Mutations in a minibinder against an Alistipes shahii acyl-CoA dehydrogenase family protein

The target was an acyl-CoA dehydrogenase family protein from Alistipes shahii.

Target sequence: MYEGTSQLQVVAAINAVTKGTFLEQIKTYEAADYAPEMCAVKSKLTDLRVRFEEMVARVETLEKERSGYKDFHARRLVETAGHIIITYLLARQAGESAEYIDSARIYCKLAESKVAEAYNYLMHSDVEDVDLFKKVGQEETIG

Starting binder sequence: QKEKEEIAQIMSFFIRDIAGEIGGDERLLRKVVKAFIPEFKDDPYLTYVIKAAADEILEEIKQ

Predicted structure:
Amino acid sequence: MYEGTSQLQVVAAINAVTKGTFLEQIKTYEAADYAPEMCAVKSKLTDLRVRFEEMVARVETLEKERSGYKDFHARRLVETAGHIIITYLLARQAGESAEYIDSARIYCKLAESKVAEAYNYLMHSDVEDVDLFKKVGQEETIG
Amino acid sequence: QKEKEEIAQIMSFFIRDIAGEIGGDERLLRKVVKAFIPEFKDDPYLTYVIKAAADEILEEIKQ
């Protein structure tokens, strides 16, 4: 399992999400000070962190009912955390160089849109979806 | 620390998706990459992984 292949990197990402590694790092960024120009960005990032927490909680709960539910949503969880982290890093750089102010604002809008999409899908999905997608992906015969 | 290594591995996967999400905006991608470097400067492996992924994507965009 820990052989360093591309498949194992995806597994490592899922484990980092479930251990709270991303959330701890996000909370570290959230506790920092940012330039006044980043006030609105920081407010949005706080909202996105709450959504990320809700997504993780649902996955952890339903994983107990159906093994593989966490794997099914792994990319959505990783991308949500990634968008939050990238926006924080740009916001931090905006305090050191003004050229990052608009970049942080632009990326924040992208992050809000993508997180909303992932959040809505994940929060409306259920354990049965794992089996449905496996069936469609594996056995579908055109004709 | 261990947590940073895991985050950097995950972010190397994510960098390709970022390029797709921002429509190949080279300037924004470069700023994202530059924003990561100070976070991982004490881990040369993670810094290399992030830079290598970003360089690969930037080269694809120029095509």
């Amino acid at each position: 399992m820990y052989e360093g292949t591309s498949q194992l990197q995806v597994v490592a990402a899922i484990n980092a999400v479930t251990k709270g590694t991303f959330l701890e790092q996000i909370k570290t960024y959230e506790a920092a000070d940012y330039a006044p120009e980043m006030c609105a960005v920081k407010s949005k990032l706080t909202d996105l962190r709450v959504r990320f927490e809700e997504m993780v909680a649902r996955v952890e709960t339903l994983e107990k009912e159906r093994s593989g539910y966490k794997d099914f949503h792994a990319r959505r969880l990783v991308e949500t955390a990634g968008h939050i982290i990238i926006t924080y890093l740009l916001a931090r750089q905006a305090g050191e160089s003004a050229e990052y102010i608009d970049s942080a604002r632009i990326y924040c809008k992208l992050a809000e849109s993508k997180v909303a999409e992932a959040y809505n899908y994940l929060m409306h999905s259920d354990v049965e979806d794992v089996d449905l997608f496996k069936k469609v992906g594996q056995e579908e015969t055109i004709g | 620390q261990k947590e940073k290594e895991e985050i950097a591995q995950i972010m190397s996967f994510f960098i390709r998706d970022i390029a797709g999400e921002i429509g190949g905006d080279e300037r924004l991608l470069r700023k994202v990459v530059k924003a990561f470097i100070p976070e991982f400067k004490d881990d040369p492996y993670l810094t290399y992984v992030i830079k290598a992924a970003a360089d690969e994507i930037l080269e694809e965009i120029k095509q």

All structures and mutation effects described here were computed, and none was measured in an experiment.

Trial 1. The starting binder received I10W and F13S in its first helix and L28K in its second. Ile10 had rested against target Ala13 and Phe22, Phe13 against target Gln9 and Val10, and Leu28 against target Ser103. Predicted affinity was far lower, and the starting design remained the current lead. The variant could not be placed reliably on the target. Crowding by tryptophan, loss of an aromatic ring and the new charge were all plausible causes that this trial could not separate.

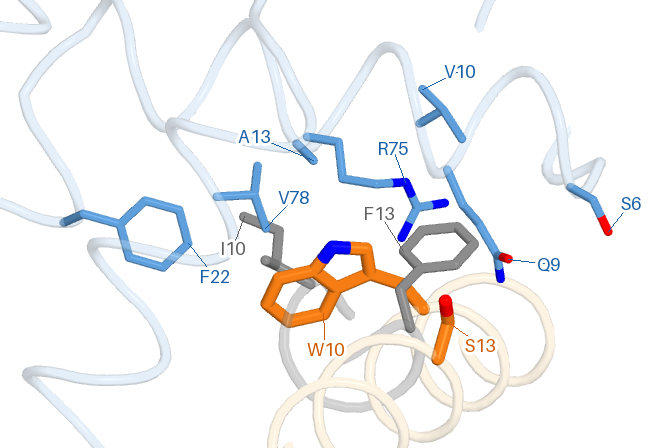
I10W and F13S overlaid on the starting pose, with old side chains in gray, new ones in orange and target residues, including Gln9, Val10, Ala13 and Phe22, in blue. The close-ups each come from a single predicted structure, whose polar contacts are dashed; the description keeps to bonds found in a majority of the models.

Trial 2. E39V replaced a second-helix glutamate that lay against target Tyr29, hydrogen-bonded to it and formed a salt bridge with target Arg92. The mutation was computed to be unfavorable and was dropped. No dependable binding arrangement emerged, but valine can make neither polar interaction, so it probably removed an anchor at this end of the helix.

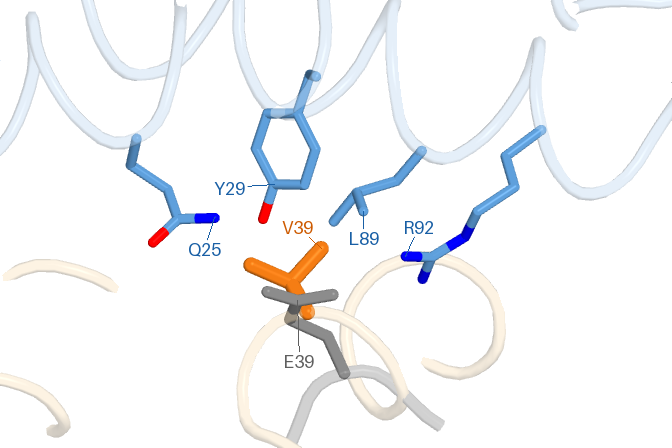
E39V overlaid on the starting pose, near target Tyr29, Leu89 and Arg92.

Trial 3. E6I, F13L and I18M all fell in the binder's first helix, where Glu6 had formed a salt bridge with target Lys19, Phe13 had touched target Gln9 and Val10, and Ile18 had met target Ile86. The result was a poorer predicted binder, which was set aside. Its position on the target was too uncertain to assign contacts, and no single mutation could be blamed.

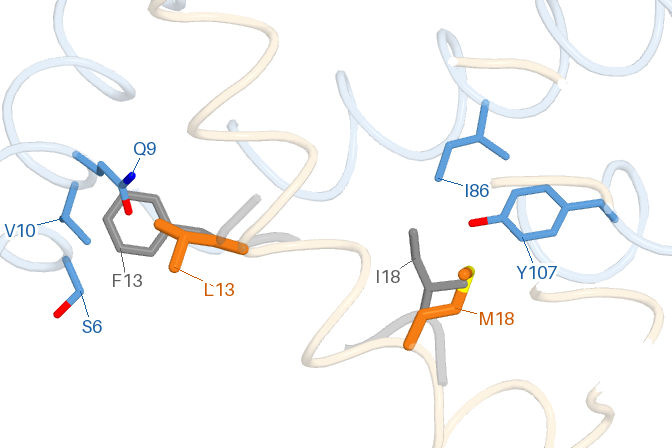
F13L and I18M with target Gln9, Val10, Ile86 and Tyr107.

Trial 4. F13Y added a hydroxyl to the binder ring beside target Gln9 and Val10, while K34N shortened a second-helix residue that only grazed target Tyr100. Predicted affinity was higher, and the variant became the current lead. Binder Tyr13 leaned on target Gln9, and Asn34 still only skimmed target Tyr100. A more polar ring may have suited this site, but the contacts did not explain the gain or show which mutation supplied it.

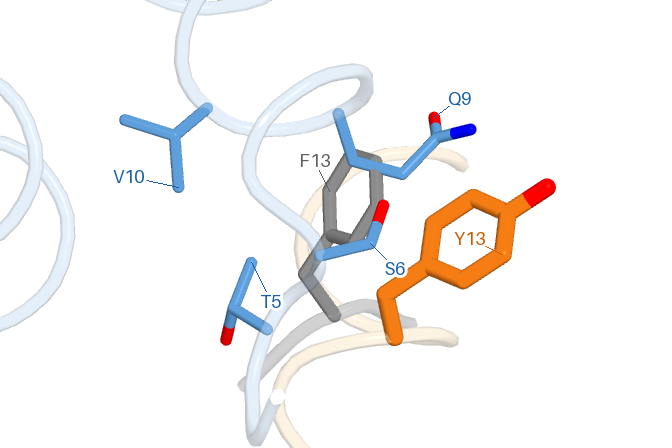
F13Y beside target Thr5, Ser6, Gln9 and Val10.

Trial 5. E21D shortened a first-helix glutamate that touched target Leu110 and Lys114 and formed a salt bridge with the lysine. The change was predicted to be harmless but offered no advantage, so it was not kept. Aspartate made the same contacts, suggesting that either acid had enough reach.

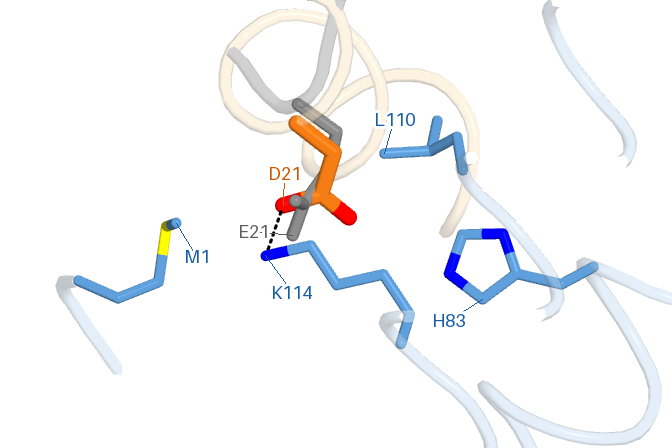
E21D with target His83, Leu110 and Lys114.

Trial 6. I10V trimmed the binder residue lying against target Ala13 and Phe22, and K31E reversed the charge of a second-helix lysine lying along target Glu99, Tyr100 and Ser103. Predicted affinity was about the same, and the current lead stood. Binder Val10 kept both partners. Glu31 touched target Tyr100 and hydrogen-bonded to Ser103 but sat near the like charge of Glu99, whose backbone gained a hydrogen bond from binder Arg27. The new bonds may have offset the repulsion.

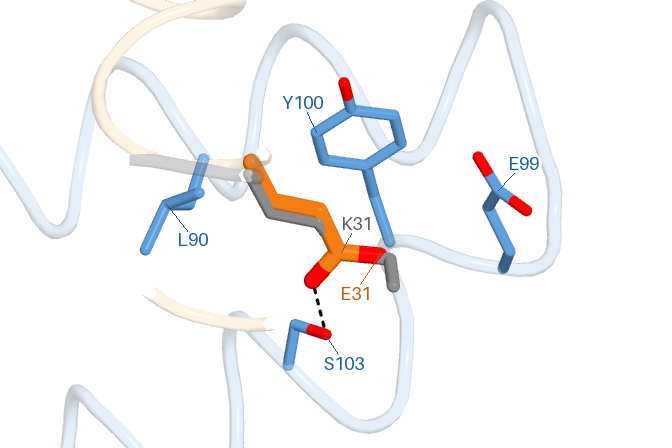
K31E among target Leu90, Glu99, Tyr100 and Ser103.

Trial 7. I7M, F14W and V32I were made together. In the current lead, first-helix Ile7 touched target Thr21, Phe22 and Gln25, Phe14 touched target Glu79, and second-helix Val32 sat against target Ile86, Leu90 and Tyr107. This was a better predicted binder, and all three mutations were carried forward. Binder Trp14 spread across target Phe22, Val78, Ala81, Gly82 and Ile85 and hydrogen-bonded to the Val78 backbone. Met7 retained only target Phe22, while Ile32 kept the valine's partners. Elsewhere, binder Tyr13 reached target Val78, Asp17 reached target Glu79, and Lys31 bonded to the target Glu99 backbone, although binder Glu3, Glu6 and Met11 lost contacts, including the salt bridge to target Lys19. The small alanine and glycine on the target plausibly left room for an indole ring, but tryptophan's contribution was not isolated.

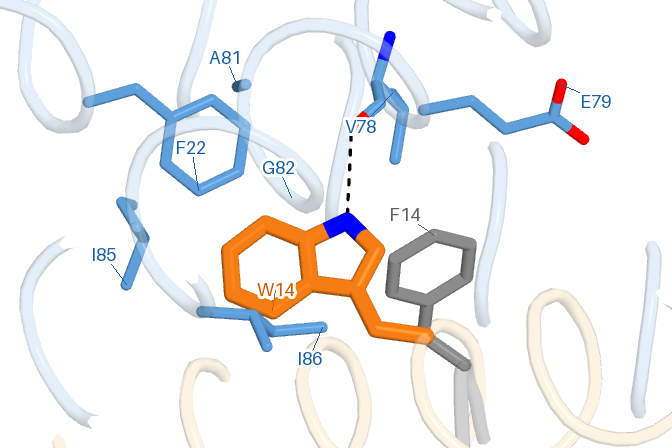
F14W with target Phe22, Val78, Ala81, Gly82 and Ile85.

Trial 8. I10L moved the branch point of the binder side chain that contacted target Ala13 and Phe22. It was predicted to be harmful, and isoleucine stayed. Leucine kept those partners, but binder Trp14 lost its hydrogen bond to target Val78 and its contact with Ala81, and binder Tyr13 lost target Val78. A new salt bridge from binder Asp17 to target Arg75 evidently did not compensate. Since valine had been tolerated, albeit before Trp14 was present, branching close to the backbone may fit best beside the aromatic rings.

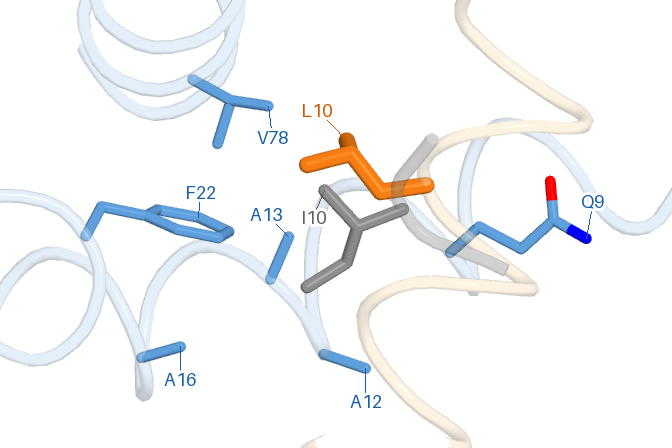
I10L near target Ala12, Ala13, Phe22 and Val78.

Trial 9. K31H exchanged the binder lysine that rested on target Glu99 and Tyr100 and hydrogen-bonded to Ser103 and the Glu99 backbone. The variant was inferior by the score and was discarded. Histidine touched all three residues and bonded to Glu99 and Ser103, but the backbone bond was gone. Binder Met7 gained target Gln25 and Asn34 bonded to target Tyr100, whereas binder Tyr13 lost target Val10, Val78 and a hydrogen bond to Arg75. The shorter, stiffer side chain may have shifted how the binder sat.

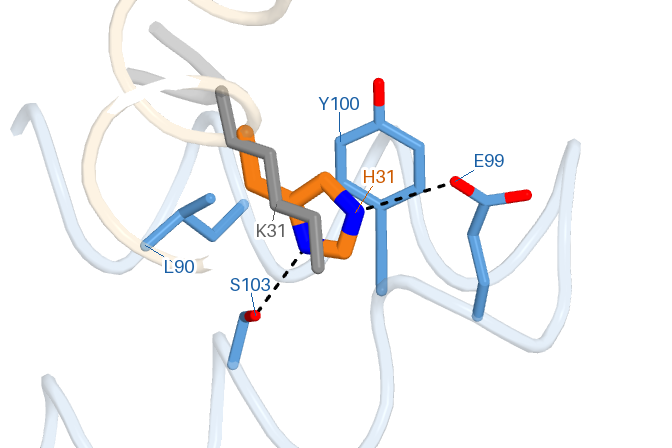
K31H beside target Glu99, Tyr100 and Ser103.

Trial 10. I18A cut back a first-helix isoleucine that contacted target Ile86 and Tyr107. The mutation was computed to be favorable and entered the current lead. Alanine touched only target Tyr107, so the contacts alone did not account for the improvement. Removing bulk may have relieved crowding, an idea consistent with trial 3, although methionine there had come with other mutations.

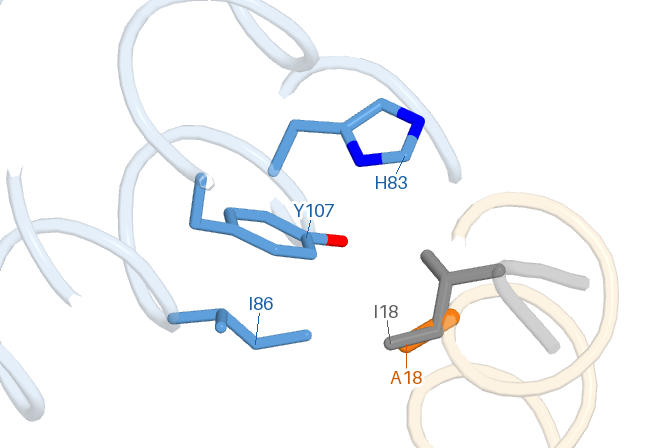
I18A with target His83, Ile86 and Tyr107.

Trial 11. Q9H altered a glutamine in the binder's first helix that only brushed the target's own Gln9. Predicted affinity was essentially unchanged, and glutamine was retained. Histidine made equally marginal contact, probably too little for the difference to matter.

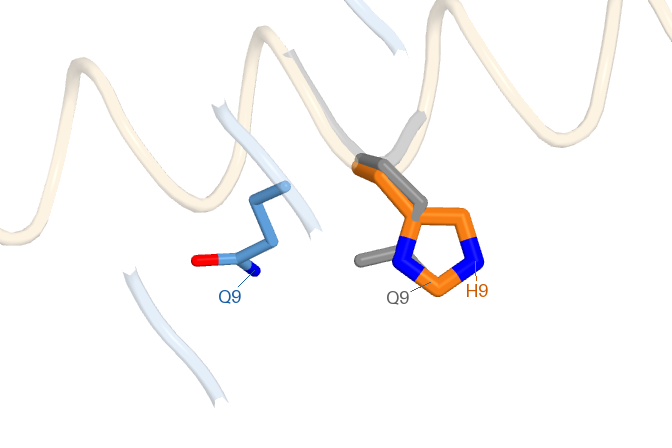
Q9H on the binder opposite target Gln9.

Trial 12. K31N put a short amide in place of the binder lysine that lay on target Glu99 and Tyr100 and bonded to Ser103 and the Glu99 backbone. Predicted affinity was lower, so lysine remained. Asparagine preserved the packing and hydrogen-bonded to target Glu99 and Ser103 but, like histidine, missed the backbone. That particular bond may have mattered more than positive charge at position 31, since the tolerated glutamate variant in trial 6 had supplied it through binder Arg27.

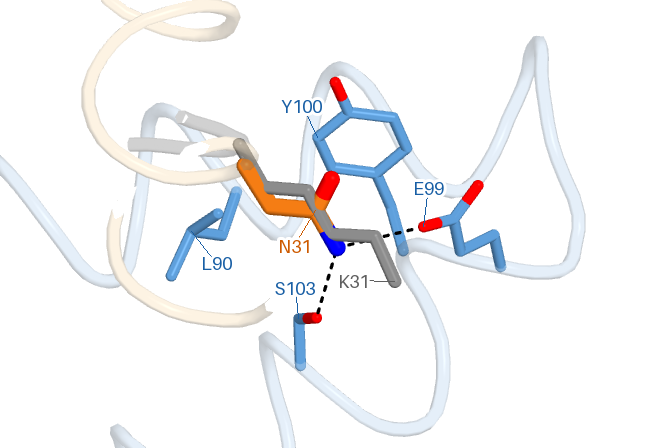
K31N with target Leu90, Glu99, Tyr100 and Ser103.

Trial 13. P38Q replaced a second-helix proline that scarcely reached target Arg92 and Gln93. The mutation was predicted to be helpful, and this variant became the current lead. Binder Gln38 settled against target Gln93 and Asn34 gained a hydrogen bond to target Tyr100, while binder Ala35 lost target Leu90. Besides adding contact, glutamine restored the backbone amide hydrogen that proline lacks, which may have allowed a more regular helix.

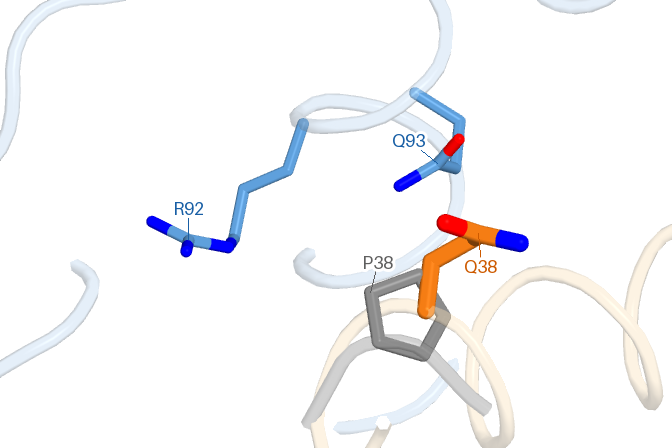
P38Q next to target Arg92 and Gln93.

Trial 14. E21D was tried on the updated lead, where binder Glu21 still lay against target Leu110 and paired with Lys114. The effect was computed to be neutral, and glutamate stayed. Aspartate again preserved both the packing and the salt bridge, suggesting that length mattered little here.

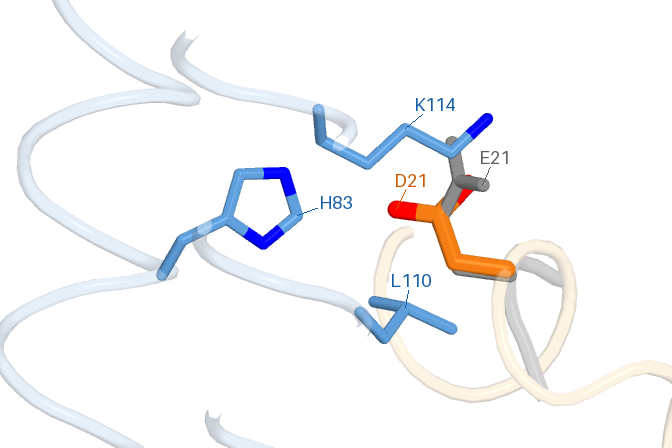
E21D beside target His83, Leu110 and Lys114.

Trial 15. D17K reversed the charge of a first-helix aspartate that touched the similarly charged target Glu79. The variant was level with the current lead by the score and was not adopted. Lysine kept the contact and turned the apparent repulsion into a salt bridge. Screening by water, or the cost of ordering a flexible side chain, may have cancelled the benefit.

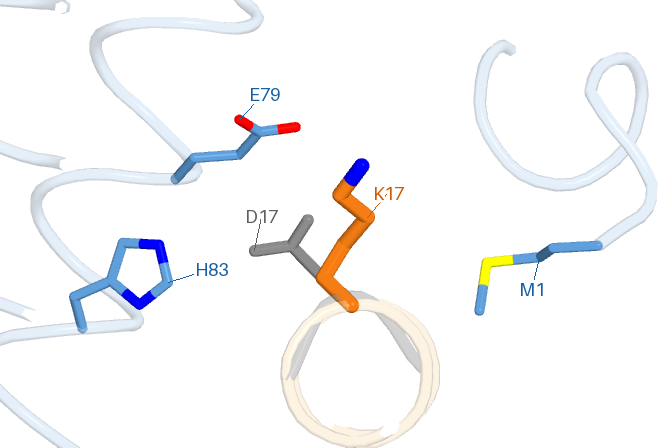
D17K with target Met1, Glu79 and His83.

Trial 16. K4L, E21D and F40Y were combined. Binder Lys4 in the first helix and Phe40 in the second had no consistent target partners, while Glu21 contacted target Leu110 and Lys114. The result was a comparable predicted binder, leaving the current lead in place. Asp21 maintained the packing and salt bridge, Leu4 found no partner, and Tyr40 hydrogen-bonded to target Gln25. That bond may simply have replaced one to water.

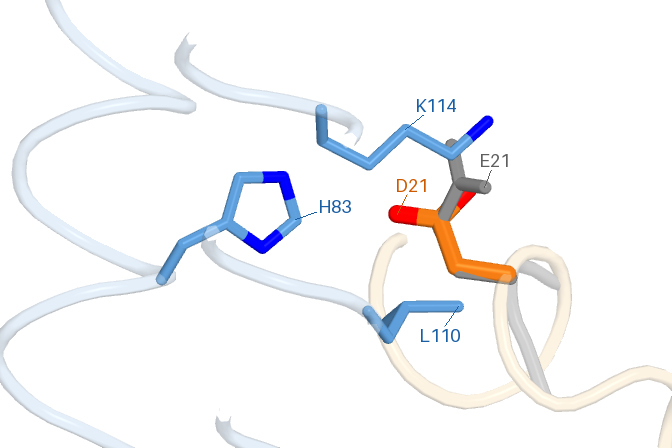
E21D near target His83, Leu110 and Lys114.

Trial 17. A52R introduced a long, charged side chain into the binder's third helix, where alanine had made no lasting contact with the target. Predicted affinity hardly moved, and the mutation was not kept. Arginine did not engage the target either, presumably because the position was too distant.

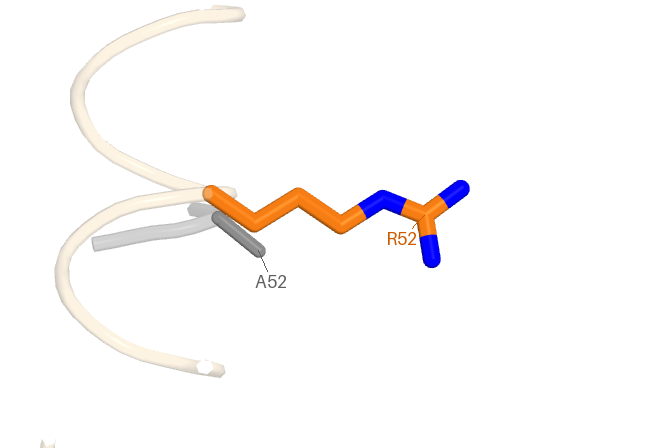
A52R on the binder, with no target residue close enough to be drawn.

The best design overall came from trial 13 and carried I7M, F13Y, F14W, I18A, V32I, K34N and P38Q. It was a far better predicted binder than the starting design, and its interface was modelled with confidence.

Final binder sequence: QKEKEEMAQIMSYWIRDAAGEIGGDERLLRKIVNAFIQEFKDDPYLTYVIKAAADEILEEIKQ

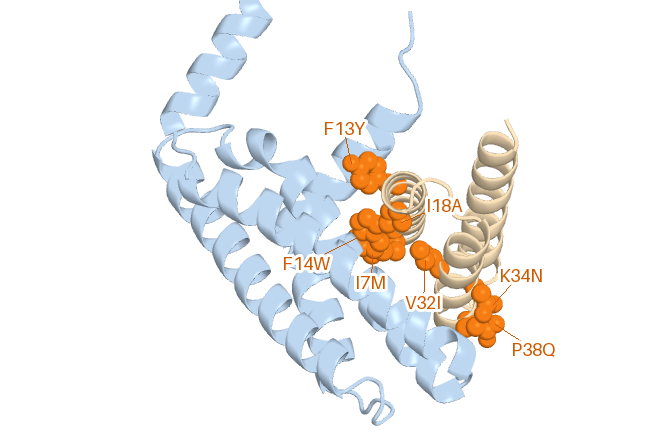
The final complex, with the target in pale blue, the binder in pale orange and side chains that differ from the start as orange spheres.

The predictions favored a hydrophobic center presented by two binder helices. On the first, Ile10 covered target Ala12, Ala13 and Phe22, Tyr13 hydrogen-bonded to target Arg75 and Glu79, and Trp14 lay over target Ala81, Gly82 and Ile85 while bonding to the Val78 backbone. Both aromatic substitutions arrived with other mutations, whereas the benefit of a small residue at position 18 was isolated. On the second helix, nonpolar Ile32, Ala35 and Phe36 together covered target Ile86, Leu89, Leu90 and Tyr107.

Around that center, the predictions favored a long hydrogen-bond donor at binder position 31 to reach the target Glu99 backbone, glutamine over proline at 38, and glutamate at 39 for target Tyr29 and Arg92. Either acid served at 21 opposite target Lys114, and extra polar contacts from positions 17 and 40 brought no evident gain. The predictions argued against leucine at 10, histidine or asparagine at 31, valine at 39, and the two combinations that removed the aromatic ring at 13.